The binder covers a surface of a pyridoxamine 5'-phosphate oxidase family protein, from an unclassified Bdellovibrio, where several strands adjoin a largely hydrophobic helical face and its neighbouring loops. All structures and binding outcomes described here are computed, and none comes from measurement.

The target has the sequence: MKPHHGQIGAMNETEALKLMEENRFAHLACHNRDDIYLVPISYICTDGFIYSHSESGRKIDIMRKNPHVCVQVEKIEDYSHWKSVIAWGDFEELHGYEANEAMRLLLKKVSEESGAPRLSSLGLDMAAQLESAIIYRIKIKKVTGRFESSNPTSVNL

The starting design, a helical minibinder of 86 residues, is: MLKEAIKEAKKLIKELKKEYKKDPEHLPMISLYIIFLKIIKNKMKELYEDEDDDEETEEEKEEAKILYKAIKKAAKKELKRVRAAQ

A model of the two together, with the target as the first chain:
């Protein structure tokens, strides 16, 4: 018996961005000349940006030299039910107020997923952690998505 | 009971760091939770050392405990997943 295959479809930009926005885990690819690096990241996607954090190291060193990156997100249930989105964009390191706000977005996502109340009334001092962590974003320039499902006319994968 | 939550947070940070050091490049969620736990631990210490017992301060203490519990739940879940994969 042949493997059961649904139909493979394409996501429009809105659908692909929605998958990005619904997830927190992705793989980031960066390179400079022959130095190619692919690692997992934790992130939040909103308003056409991917926000993330990192320690200093190889990933950041590469992206500082060449800001052109891509990020891949997937949701795989089985051979016939999966979604995959690739976003291409430019790395930008954040500082000061922008880094603070990005860290609040990352914390908000974790808090909401665990059922906690809003964070807005609680004054949090992030300065010490921002001394050692690098906060960055990726401005999405292009996004594509593919999926396979049993009913490809339903874009609600 | 901020004092107990602070003690818990310190212990959990140490556990997370132990796993993180084994494979930093592949544990971005652990790294994020360490940062968040440090932030909320410092806030809980600030509130615990504050002598004011007014309504606003007590609300902040309760909100900080709730946020801590949310971060703790997420961090322990991830720690369990990481240890099971070893």

Its second helix runs across the target's strands and helices, while its third lies along target residues L107 to L122. Each step makes a pair of replacements in the baseline, the best binder so far.

The first step combines K38H and I39K in the second helix. K38 rests against target Q129, and I39 against L124, M126 and Q129. The variant comes out behind in the prediction and is dropped. H38 makes no lasting contact, while K39 keeps M126 and hydrogen-bonds to the target backbone at D125. That bond may be poor compensation for placing a charge among nonpolar side chains.

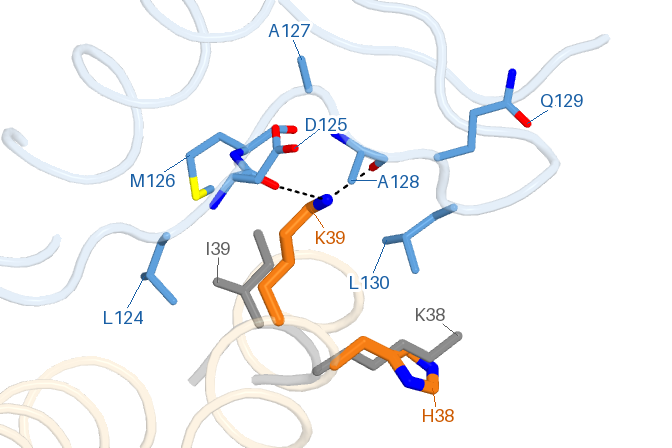
I39K and K38H are shown near target L124, D125, M126 and Q129, with old side chains gray, new ones orange and target residues blue. Dashes in these pictures mark polar contacts in a single prediction; the text counts only contacts that most of the models share.

Next come K43Q and L67E. K43 lies along target L122 to L124 and bonds to the G123 backbone, and L67, in the third helix, touches target L107 and L119. The pair is predicted to be strongly deleterious and is discarded. No reliable binding arrangement emerges, plausibly because a glutamate is costly to bury between leucines, although losing K43 may contribute.

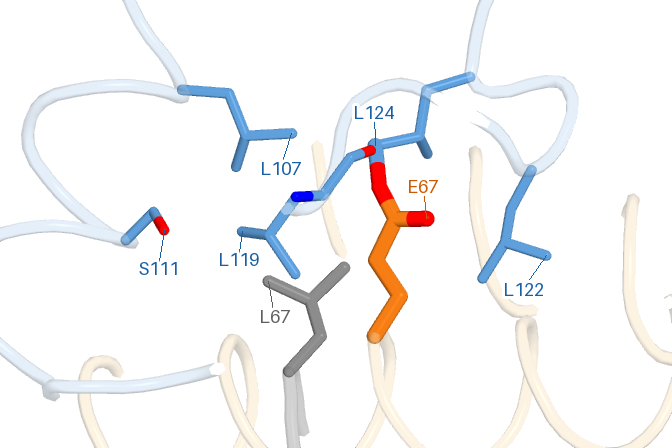
L67E is shown with target L107, L119 and L122.

H26N alters a loop residue touching target P40, and Y33L a second-helix residue touching target V110. This design is a better predicted binder and becomes the baseline. N26 retains P40, whereas L33 only grazes V110. Elsewhere, binder F36 reaches target M126, K38 forms a salt bridge with target E131, and N42 bonds to target Q129, though Y20 loses target E55. The smaller side chains may let the helix settle differently, but neither can be credited alone.

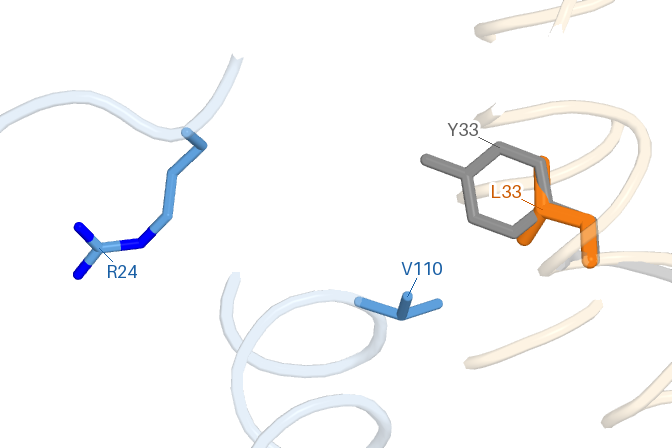
Y33L is shown beside target R24 and V110.

On this baseline, I39T replaces the isoleucine against target L124, M126 and Q129, and I71S a third-helix isoleucine against target L107. The variant falls far behind in the prediction and is set aside. T39 keeps its neighbours and bonds to Q129, but S71 loses its contact, and binder F36 leaves target M103, L106 and M126. Reduced hydrophobic packing across both helices is the likely cost.

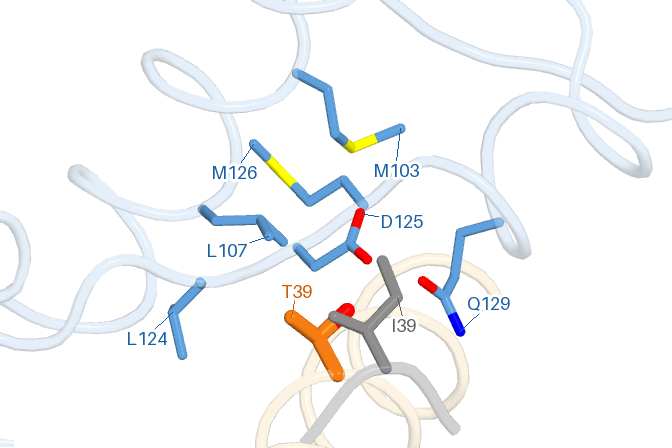
I39T appears among target L124, M126 and Q129.

I39A shortens the same side chain, alongside E51D at a loop position with no persistent target contact. The result is a poorer predicted binder, so the baseline stands. A39 reaches only target M126, and D51 stays uninvolved, which points to lost packing at position 39 as the likelier cause.

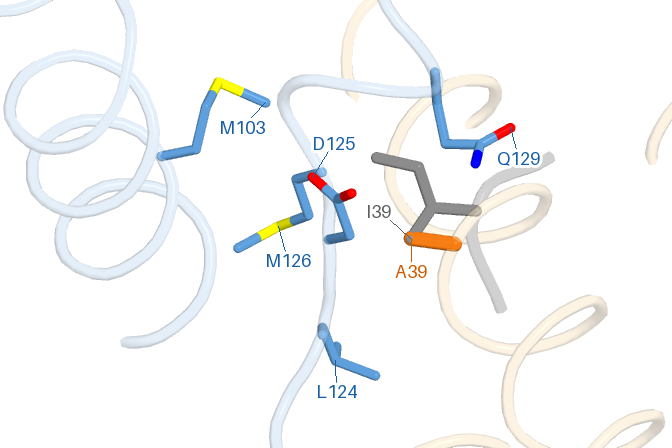
I39A is drawn with target L124, M126 and Q129.

I39V removes just one carbon from that contact, while A70S adds a hydroxyl to a third-helix residue touching target S111. Together they are predicted to be deleterious, and neither is kept. V39 retains the isoleucine's partners, and S70 meets target S114 and A116, but the links from binder K38 to target E131 and N42 to target Q129 disappear. Even conservative changes may disturb how the helices sit.

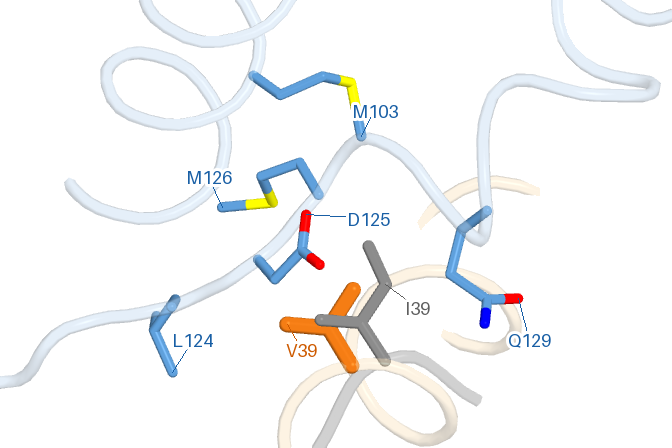
I39V is shown against target L124, M126 and Q129.

The following step pairs F36V with A64V. F36, in the second helix, spans target M103, L106, L107, V110 and M126, whereas A64, in the third, only brushes target L122. The baseline stays ahead in the prediction. V36 retains only L107, and V64 now rests on L122, a gain that probably cannot offset the broad coverage of the aromatic ring.

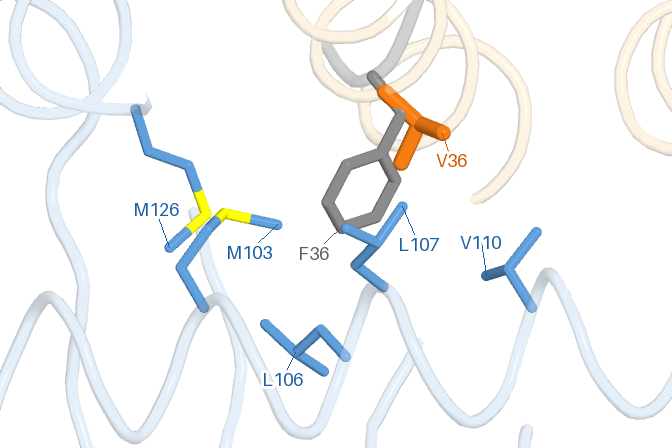
F36V is shown with target M103, L106, L107, V110 and M126.

I39N places an amide at the contact with target L124, M126 and Q129, and E60K reverses a third-helix charge that skims target S121 and L122. This much poorer predicted binder is not retained. N39 touches only M126, and K60 remains marginal, suggesting that a short polar side chain suits the isoleucine's site badly.

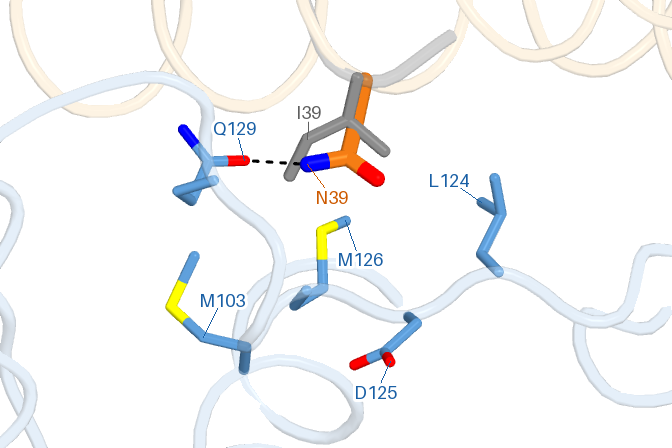
I39N appears beside target L124, M126 and Q129.

E25K changes a loop residue hydrogen-bonded to target Y37, and E63T a third-helix residue against target L122. The pair is predicted to be neutral, leaving the baseline unchanged. K25 loses the bond and only skims target Y37 and P40, while T63 keeps L122. Neither negative charge appears essential.

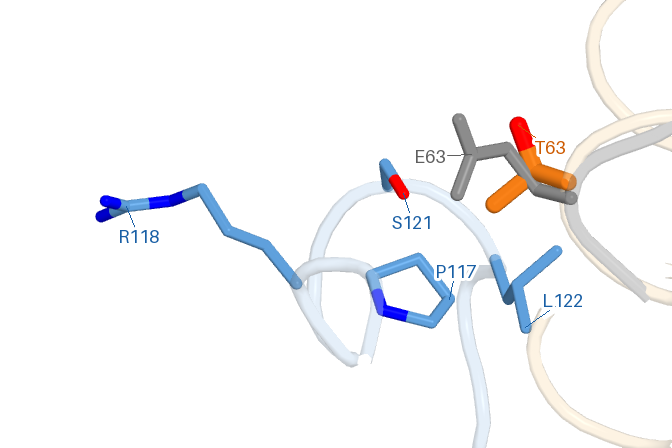
E63T is drawn near target P117, R118, S121 and L122.

M29Y and E63Q follow. M29, early in the second helix, lightly contacts target S42 and V110, and E63 lies against target L122. The variant comes out ahead in the prediction, and both replacements are carried forward. Y29 lies against target F25 and V110, while Q63 keeps L122, adds target R118 and bonds to its backbone. The ring may fill loosely occupied space, and the amide can donate a hydrogen bond where a carboxylate cannot, so either could explain the gain.

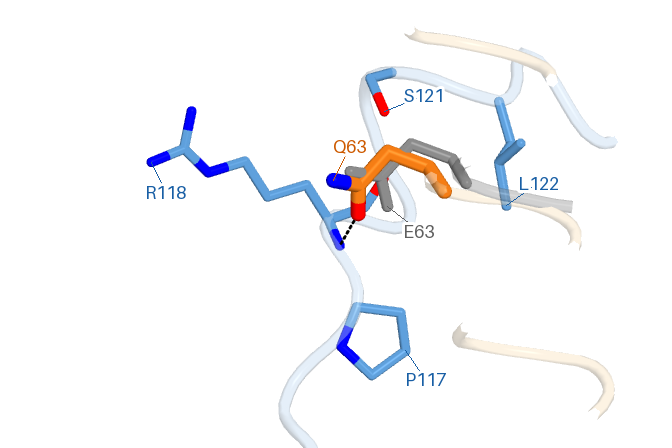
E63Q is drawn near target P117, R118, S121 and L122.

In the new baseline, S31L replaces a second-helix serine bonded to target H53, and I39Q the isoleucine now touching target M126 and Q129. The combination is predicted to be strongly deleterious and is rejected. The binder adopts a different placement, with L31 against target I76, D78 and Y79, and Q39 around target S84, I86, T144 and R146. Losing a polar anchor and a nonpolar one together may undermine the original arrangement.

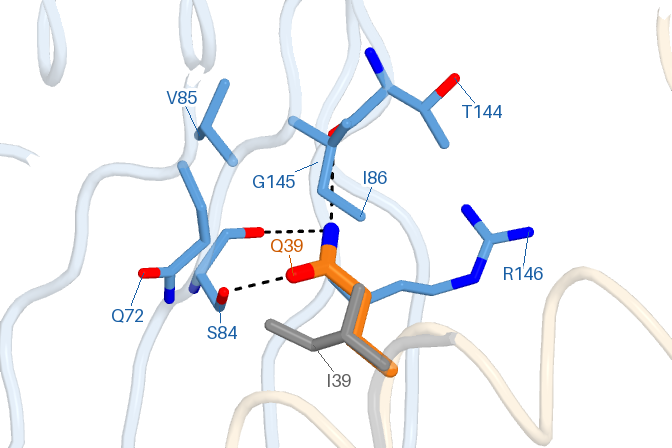
I39Q is shown near target S84, I86, T144 and R146, with the old binder superimposed on the new placement.

S31D puts a carboxylate at the bond to target H53, and I66M changes a third-helix residue touching target P117. The variant comes out about level in the prediction, and the baseline is kept. D31 preserves the bond but approaches the like charge of target E55, while M66 has no stable contact. A small polar residue seems sufficient at 31, and the contact at 66 seems dispensable.

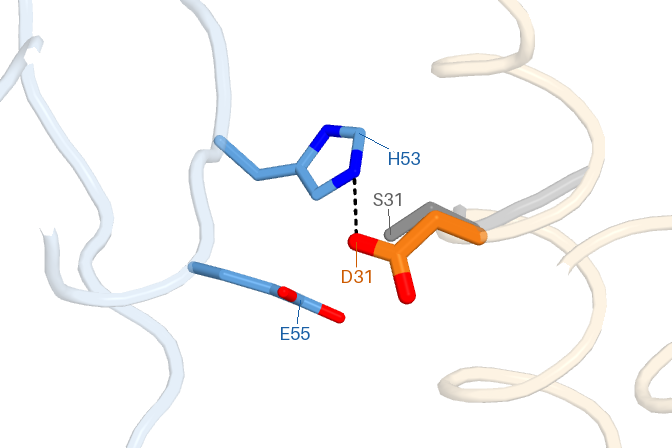
S31D is shown with target H53 and E55.

N26A trims the loop residue on target P40, while F36W enlarges the ring spanning target M103, L106, L107, V110 and M126. The design is a far poorer predicted binder and is dropped. A26 hardly reaches P40, W36 keeps only M103 and L107, and binder P28 loses its backbone bond to target H53. Tryptophan may be too bulky to seat as phenylalanine does, though the loop change could also matter.

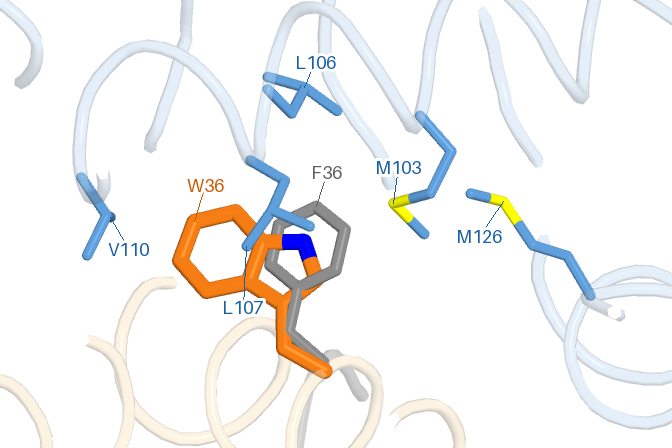
F36W appears among target M103, L106, L107, V110 and M126.

L32A and L33K affect adjacent second-helix leucines. L32 touches target H53 and L106, with a backbone hydrogen bond to H53, and L33 touches target V110. The prediction puts this variant far behind the baseline, which stands. No dependable complex is modelled, so contacts cannot explain the result, but removing nonpolar bulk while adding charge plausibly spoils this helical face.

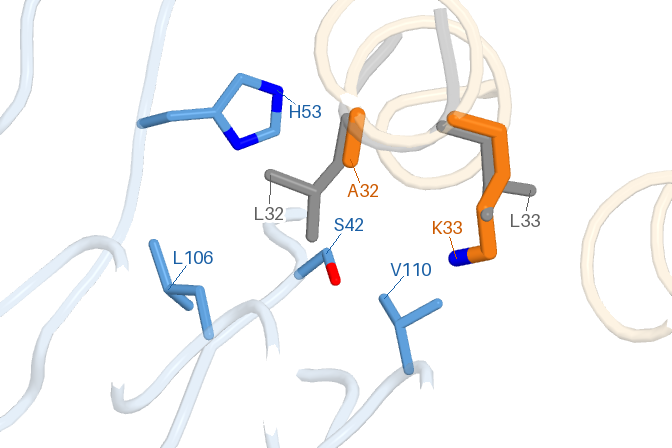
L32A and L33K are shown near target H53, L106 and V110, with the variant superimposed on the earlier design's placement.

F36Y adds a hydroxyl to the ring on the hydrophobic patch around target L107, and L67M replaces the leucine against target L107, P117, L119 and L122. These replacements are predicted to be highly deleterious and are not adopted. Y36 bonds to target S111 and gains L119 but leaves M103, L106 and M126, while M67 loses L107. The hydroxyl's need for a partner may draw the ring out of position.

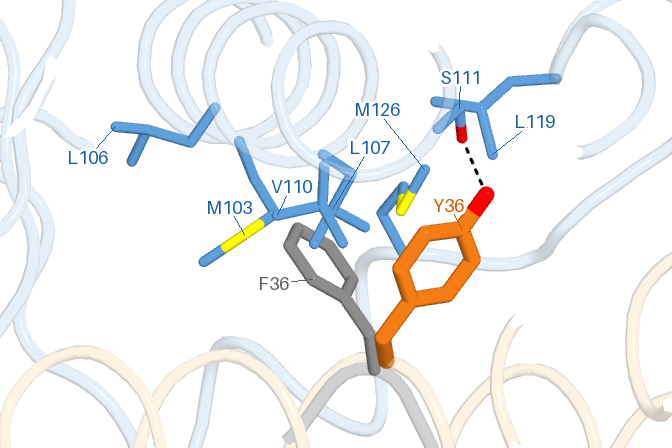
F36Y is drawn with target M103, L106, L107, V110, S111, L119 and M126.

E25Y replaces the glutamate bonded to target Y37, and L32Q the leucine against target H53 and L106. The outcome is a poorer predicted binder, and neither is retained. Y25 makes only glancing contact, while Q32 bonds to target S42 and H53 but loses L106. Since the Y37 bond was lost earlier without evident cost, the polar residue at 32 is the likelier cause.

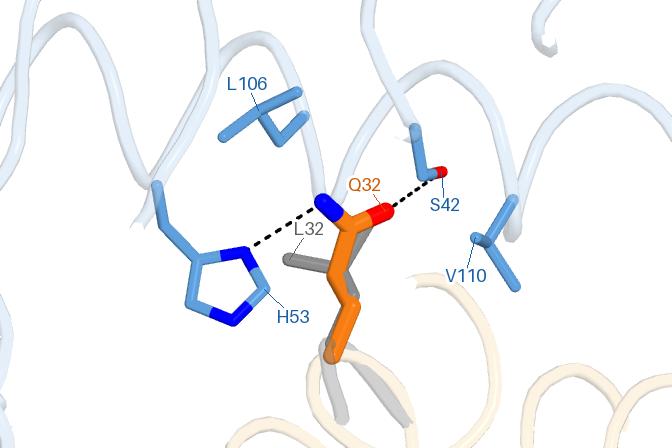
L32Q is shown beside target S42, H53 and L106.

The best predicted binder overall carries H26N, M29Y, Y33L and E63Q, and its sequence is: MLKEAIKEAKKLIKELKKEYKKDPENLPYISLLIIFLKIIKNKMKELYEDEDDDEETEEEKEQAKILYKAIKKAAKKELKRVRAAQ

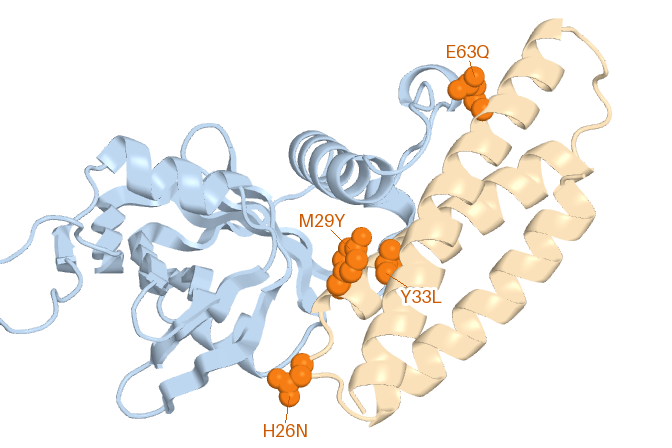
The whole final complex is shown with the target pale blue, the binder pale orange and side chains differing from the start as orange spheres.

Against this target, the predictions favor a closely fitted hydrophobic face, although paired replacements leave individual contributions uncertain. Its centre is binder F36, on target M103, L106, L107, V110 and M126, flanked by leucine at 32 and isoleucine at 39. Binder L67 and I71 cover target L107 from the third helix, and Y29 and L33 cover target V110. Around this core, the favored design has a small hydrogen-bonding residue at 31 for target H53, asparagine at 26 beside target P40, and amides at 42 and 63 for target Q129 and the R118 backbone. Positions 25 and 66 appear more tolerant. The predictions argue against shrinking, enlarging or hydroxylating F36, and against shorter, polar or charged residues at 32, 39, 67 and 71, even where these offer a new hydrogen bond.